# Shaping a minibinder against a DUF7352 protein

The target is a DUF7352 domain-containing protein from Gammaproteobacteria, and the sequence used here may be just one domain of it.

Target sequence: MKTIHKHRLDISSQVQELRLPEDGTVLRVDYVAQEALIYMWVEVDADTVIDTPKETRRFKVFATGSGIPDNARYIGTTLDTLKPEAYHVFELKD

Starting minibinder: DKEVYIEVYEVDDHEQVMPIKRLKSGDVIRVEDFGIELDENKRYYLYVYDDETDKLLKKVRLN

The two are predicted to dock like this:
């Protein structure tokens, strides 16, 4: 049985690290302009608790037209509902 | 000083409310320094982990 946890990213161009349960699958990203935040929903095992084994995963937000490393893995794109801007979320692999 | 990292969790909605932050043990930390606002109707916990071993060192209720 699965469940969904929620995580926050900001829209900065900095690398952002999250501790996610192992094998957690990112389902969706969504930008909320009032908060200037990107929410990320992750599918996890339903018995996941705070002390479940986790791994550090690294994410970065790119604007349209920005250079993206070839080894980055695409997560999702979200639109600013207030202006014609898009934020593209990628996971960075070492 | 040992290196640690922290998580801040809102437990009623299963939300990690910021990316982890790396610190040194003994650093003074305040919730307002992380740029998050706490909803008075929700429960928030701060978890401090040893950066080398990933062991939980401290659990603090924030509100």
């Amino acid at each position: 049985m699965k469940t969904i946890h929620k995580h926050r990213l900001d829209i900065s161009s900095q690398v952002q690290e999250l501790r996610l349960p192992e094998d957690g699958t990112v389902l969706r990203v969504d930008y909320v302009a009032q908060e200037a935040l990107i929410y990320m929903w992750v599918e996890v095992d339903a018995d996941t608790v705070i002390d479940t084994p986790k791994e550090t995963r690294r994410f970065k937000v790119f604007a349209t037209g920005s250079g993206i490393p070839d080894n980055a893995r695409y997560i999702g794109t979200t639109l600013d509902t207030l202006k014609p801007e898009a934020y593209h979320v990628f996971e960075l692999k070492d | 000083d040992k290196e640690v990292y922290i998580e801040v969790y809102e437990v009623d909605d299963h939300e990690q409310v910021m990316p982890i932050k790396r610190l040194k043990s003994g650093d003074v930390i305040r919730v307002e320094d992380f740029g998050i606002e706490l909803d008075e109707n929700k429960r928030y916990y701060l978890y401090v982990y040893d950066d080398e071993t990933d062991k939980l060192l401290k659990k603090v209720r924030l509100n």

The site lies mostly on β-strands and is rich in basic side chains. The binder's second strand pairs with the target backbone at Lys6 and Arg8, beside target His5 and His7. Other binder residues reach target Gln16, Glu17, Arg19 and Ile50.

All structures and binding effects here are computed, not measured, and may be mistaken. Each candidate is made from the working design, the best so far, and compared with it. Residues belong to the binder unless marked as the target's.

## The paired strand and its surroundings

How does Val28Ile alter the way the binder recognises the target?

Result: Predicted recognition is about the same. Neither side chain makes a lasting target contact from this loop, and the starting sequence remains the working design.

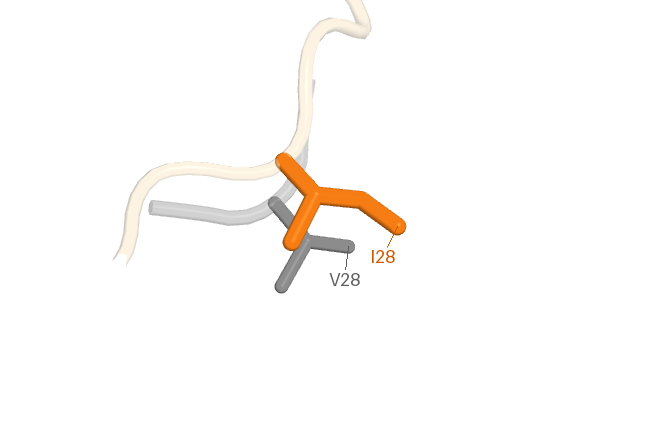
Val28Ile, with the old side chain gray and the new one orange; target residues, blue in the close-ups, are too distant to appear here. Here and below, any dashes link polar atoms that lie close in one sampled model; the text follows the consensus of the predictions, so the two can differ.

Does the Pro19Lys candidate lose or gain affinity?

Result: It loses predicted affinity and is dropped. Pro19 rests against target Gln16, whereas the lysine variant cannot be placed reliably. Proline may hold this loop in a useful shape, and a positive charge may suit the basic site poorly.

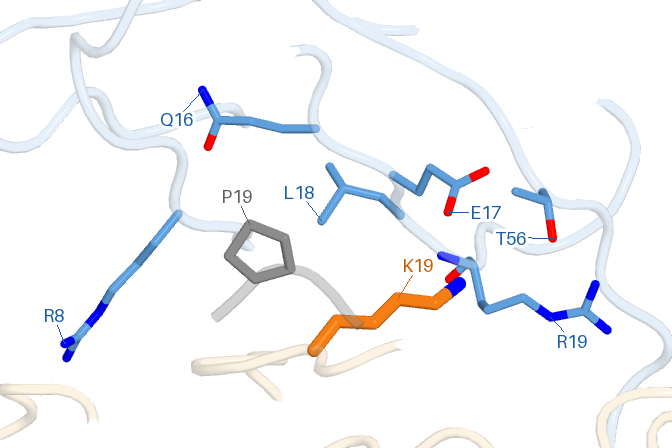
Pro19Lys laid onto the earlier design's pose, near target Arg8, Gln16, Glu17 and Arg19.

How do His14Met, Gln16Glu and Met18Ile together alter the interaction?

Result: The modelled interaction is diminished, so none is kept. His14 lies against target His5, and Gln16 hydrogen-bonds to target His7 and the backbone on either side. Met18 only grazes the target. The candidate's position is uncertain, and no single mutation can be blamed.

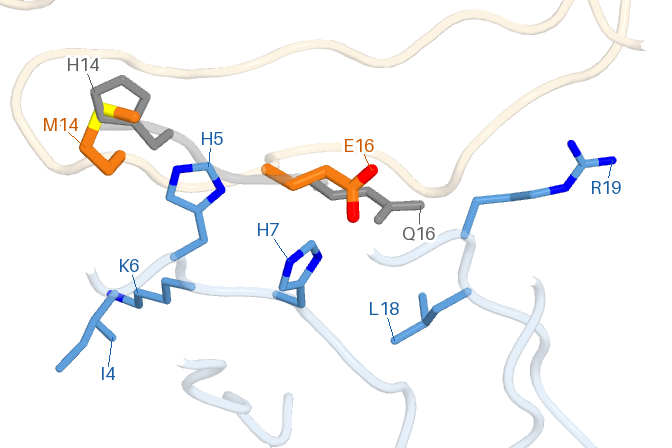
Gln16Glu and His14Met, with target His5, Lys6 and His7.

Do Met18Ala, Leu38Ile and Glu40Gly make this a weaker binder?

Result: Yes, it is predicted to be weaker and is set aside. Met18 just brushes target Arg8 and Leu18, and the other two residues have no regular target partner. These contacts do not explain why the candidate lacks a dependable binding arrangement.

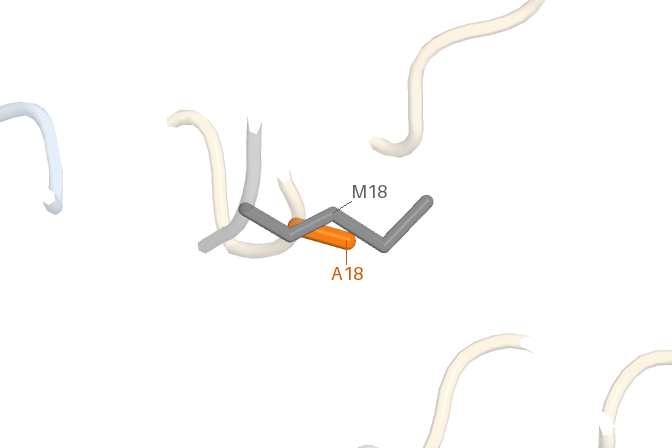
Met18Ala, with no target residue near enough to draw.

Is the effect of Glu15Tyr, Val17Glu and Met18Ala on affinity positive, negative or null?

Result: Negative, by prediction, and the working design stands. Glu15 forms salt bridges with target Lys6 and Arg8, and Val17 leans on that arginine. Tyrosine cannot supply the charge, which may contribute, although the new contacts are too uncertain to read.

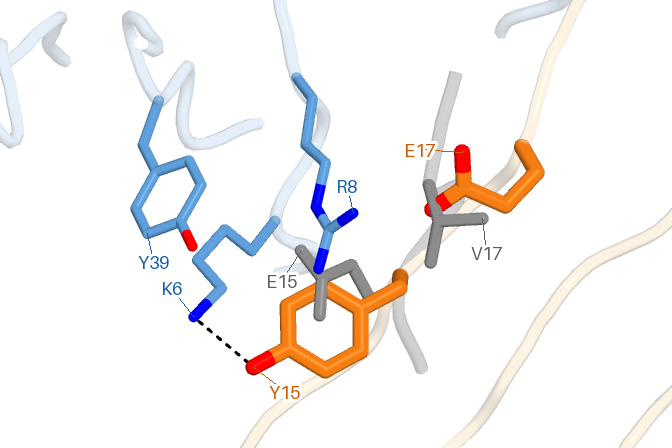
Glu15Tyr and Val17Glu, with target Lys6, Arg8 and Tyr39.

## Around the target's His5, His7 and Arg8

If you tried Tyr9Trp, Val11Ile and Met18Phe, what outcome would you anticipate?

Result: A large predicted improvement, and all three enter the working design. Tyr9 lay against target Ile50, while Trp9 settles on target His5 and His7, whose rings suit a broad aromatic surface. Ile11 makes no consistent contact and Phe18 only skims target Arg8, so tryptophan is a plausible contributor, though it is not tested alone.

Elsewhere, Arg22 gains a hydrogen bond to target Thr56 but approaches the like charge of target Arg19. Tyr5 loses its hydrogen bond to target Arg19, His14 its packing against target His5, and Glu15 its salt bridge to target Lys6.

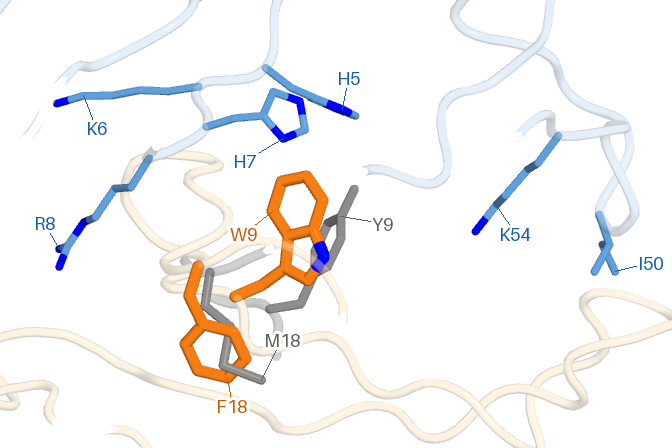
Tyr9Trp and Met18Phe, with target His5, His7, Arg8 and Ile50.

How do Gln16Thr, Tyr49Asp and Asp54Gln alter recognition of the target?

Result: Predicted recognition worsens greatly, and the candidate is discarded. Its placement is unresolved. Threonine may be too short to reach target His7 as Gln16 does, and neutral Gln54 cannot keep the aspartate's salt bridge to target Arg19. Tyr49 had only a glancing contact with target Lys54.

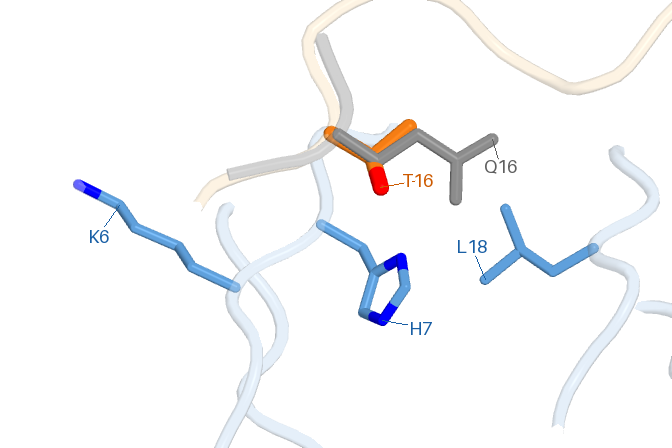
Gln16Thr laid onto the earlier design's pose, with target Lys6, His7 and Leu18.

Could you tell me whether Glu15Ala with Phe18Tyr loses or gains affinity?

Result: It loses computed affinity and is not kept. Ala15 still touches target Lys6 but gives up the packing and salt bridge with target Arg8. Tyr18 also loses the faint contact with that arginine. The missing charge pair is a likely cause, though the two mutations are not separated.

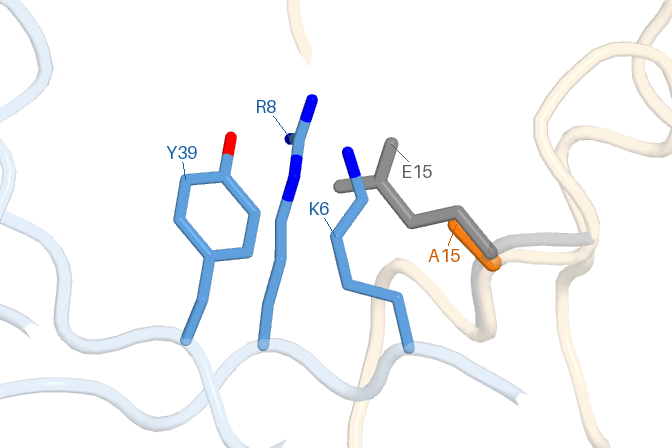
Glu15Ala, with target Lys6, Arg8 and Tyr39.

What do His14Arg and Asp54Ile do to the interaction?

Result: The predicted interaction is sharply diminished, so neither is carried forward. His14 had a backbone hydrogen bond to target Lys6, and Asp54 paired with target Arg19. No trustworthy arrangement emerges for the candidate. Both mutations make the binder more positive, which may be unwelcome at this site.

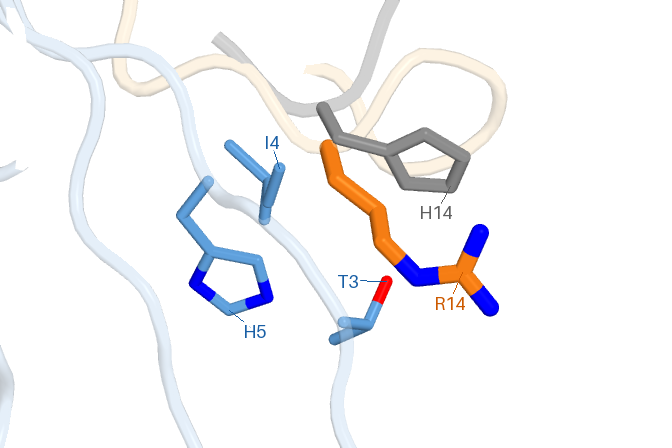
His14Arg, with target Thr3, Ile4 and His5.

Does Val17Leu make this a weaker binder?

Result: Not weaker; it is predicted to be far stronger and becomes the working design. Both side chains rest against target Arg8, but leucine reaches farther and may fit better along the arginine's hydrocarbon stem. Arg22 also loses its close approach to target Arg19, possibly easing repulsion, along with its hydrogen bond to target Thr56.

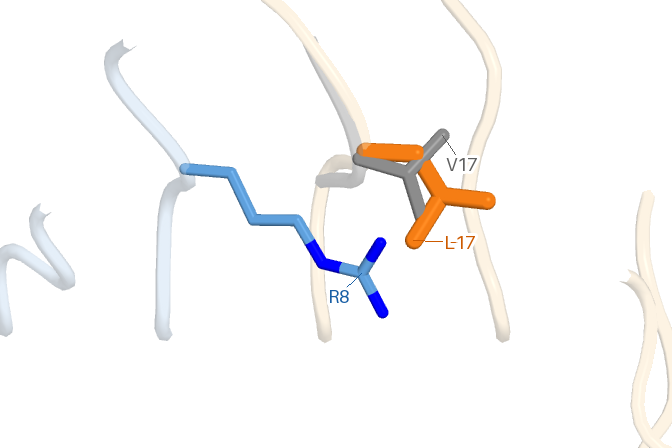
Val17Leu beside target Arg8.

## The charged contacts and the strand edge

Is the effect of Glu7Arg, Glu15Arg and Asp54Gln on affinity positive, negative or null?

Result: Strongly negative in the prediction, and all three are rejected. Glu15 and Asp54 formed salt bridges with target Arg8 and Arg19 respectively, while Glu7 lightly touched the latter. The candidate has no clear placement, plausibly because it trades attraction to these arginines for repulsion.

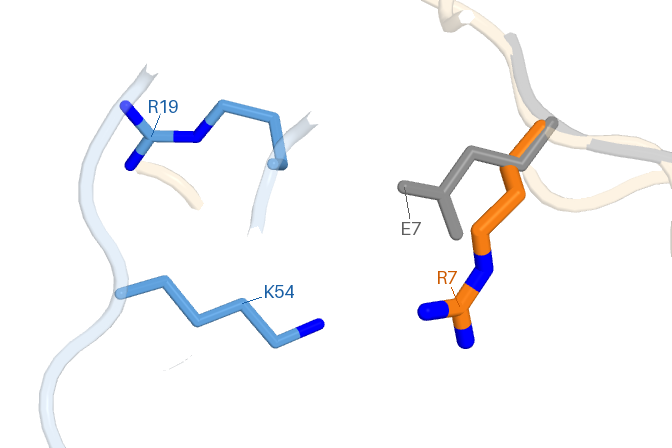
Glu7Arg laid onto the earlier design's pose, with target Arg19 and Lys54.

What outcome for binding would you anticipate from His14Asn?

Result: A predicted decline, so histidine stays. In the current complex, either residue lies against target His5 and makes the backbone hydrogen bond to target Lys6. The contacts therefore leave the loss unexplained, although the smaller asparagine may offer less packing surface.

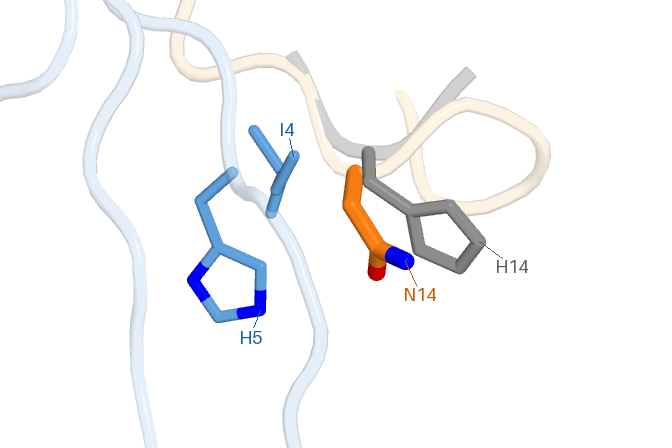
His14Asn, with target Ile4 and His5.

How do Glu15Met, Phe18Tyr and Tyr49Glu change the way the binder recognises the target?

Result: Modelled recognition worsens, and the working design is retained. Met15 lies against target Lys6, Arg8 and Tyr39 but cannot form the salt bridge to that arginine, while Tyr18 remains marginal. Glu49 and Glu7 gain salt bridges to target Lys54, and Leu17 gains a backbone hydrogen bond to target Arg8. These additions may fail to offset the lost charge pair and the return of Arg22 toward target Arg19.

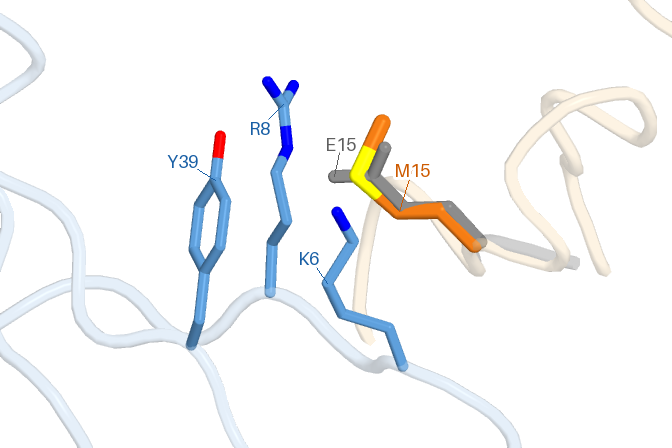
Glu15Met, with target Lys6, Arg8 and Tyr39.

Does the candidate carrying His14Met and Asp54His lose or gain affinity?

Result: It gains predicted affinity, and both mutations join the working design. Met14 keeps the backbone bond to target Lys6 and lays a flexible, nonpolar chain against target His5. His54 meets target Arg19 through packing in place of a salt bridge, so that charge pair appears dispensable here. Tyr5 regains its hydrogen bond to target Arg19 as Ile20 loses contact with it, and Tyr47 meets target Ile50. Neither mutation can be credited alone.

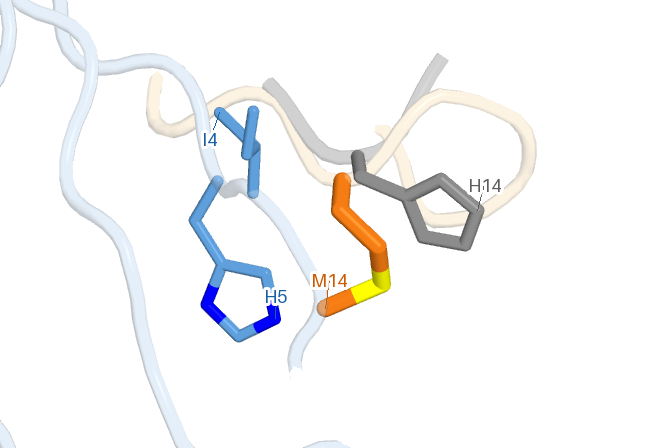
His14Met, with target Ile4 and His5.

## The side chains facing the target's histidines and arginines

How do Trp9Ala and Leu17Gln alter the interaction?

Result: The computed interaction is greatly diminished, and the pair is dropped. Alanine removes the ring that covered target His5 and His7, while glutamine puts a polar group where leucine met target Arg8. Lost packing is a reasonable inference, though the new geometry is uncertain.

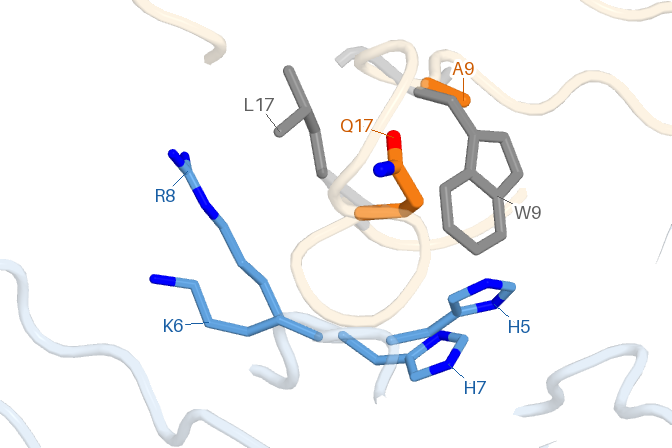
Trp9Ala and Leu17Gln laid onto the earlier design's pose, with target His5, Lys6, His7 and Arg8.

Might Gln16His, Leu17Glu and His54Glu make this a weaker binder?

Result: Yes, it is expected to be much weaker and is not adopted. The replaced residues met target His7, Arg8 and Arg19 respectively, and the candidate finds no convincing fit. Adding acids opposite arginines seems insufficient when existing packing and hydrogen bonds are put at risk.

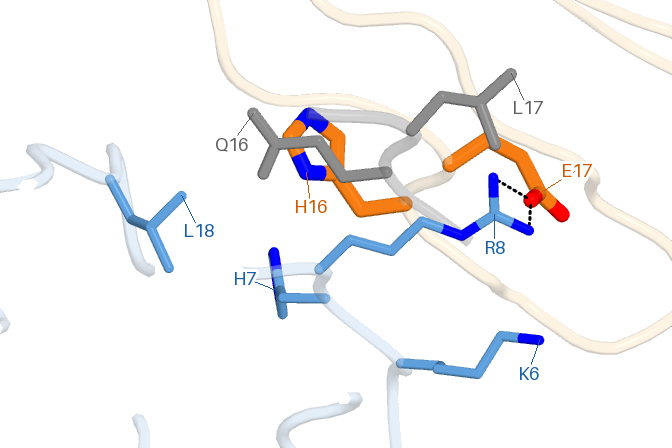
Gln16His and Leu17Glu, with target Lys6, His7, Arg8 and Leu18.

Is the effect of Tyr5Phe, Leu23Tyr and Glu40Pro on affinity positive, negative or null?

Result: Essentially null, as modelled, so the working design is unchanged. Phe5 still rests against target Arg19 but lacks the hydroxyl for a hydrogen bond. His54 gains one to that arginine, perhaps compensating. Positions 23 and 40 make no lasting target contact before or after.

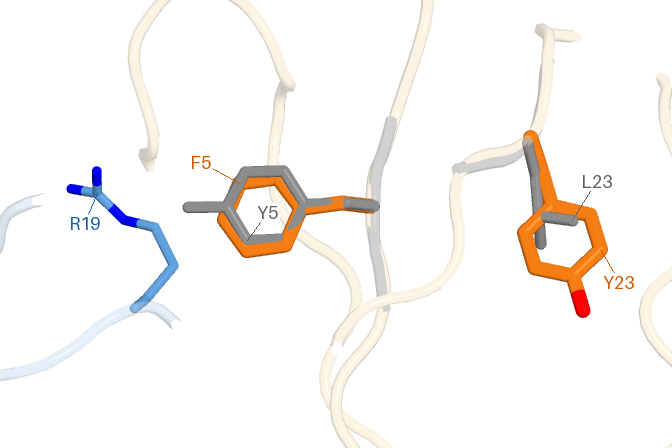
Tyr5Phe and Leu23Tyr, with target Arg19.

## The interface as a whole

The best design overall carries Tyr9Trp, Val11Ile, His14Met, Val17Leu, Met18Phe and Asp54His. It is predicted to bind far better than the start, and its interface is modelled with confidence.

Final sequence: DKEVYIEVWEIDDMEQLFPIKRLKSGDVIRVEDFGIELDENKRYYLYVYDDETHKLLKKVRLN

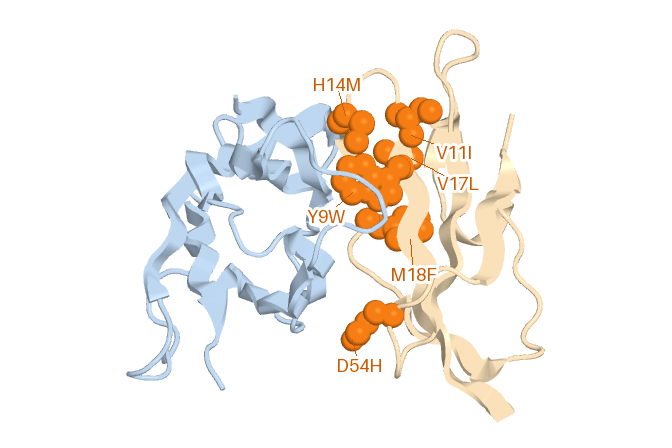
The final complex, with the target pale blue, the binder pale orange and side chains that differ from the start as orange spheres.

The predictions favor a binder strand that pairs with the backbone of target Lys6 and Arg8. On it, Glu15 supplies an acid for those two basic side chains, and Gln16 hydrogen-bonds to target His7. Around it, they favor generous packing: leucine at 17 against target Arg8, the one gain traced to a single mutation, and, on evidence from combined mutations, a large aromatic at 9 and methionine at 14 against the target histidines.

Pro19 is best retained, and rings at 5 and 54 suit target Arg19. Ile20 and Arg22 hold target Glu17, while Tyr47 and Leu56 cover target Ile50, though these four positions are never varied.

The predictions discourage adding lysine or arginine near this basic site, removing the acid at 15, replacing Gln16, shrinking positions 9 or 14, or making 17 polar. Most of those warnings come from mutations made in groups, so their individual weights remain uncertain.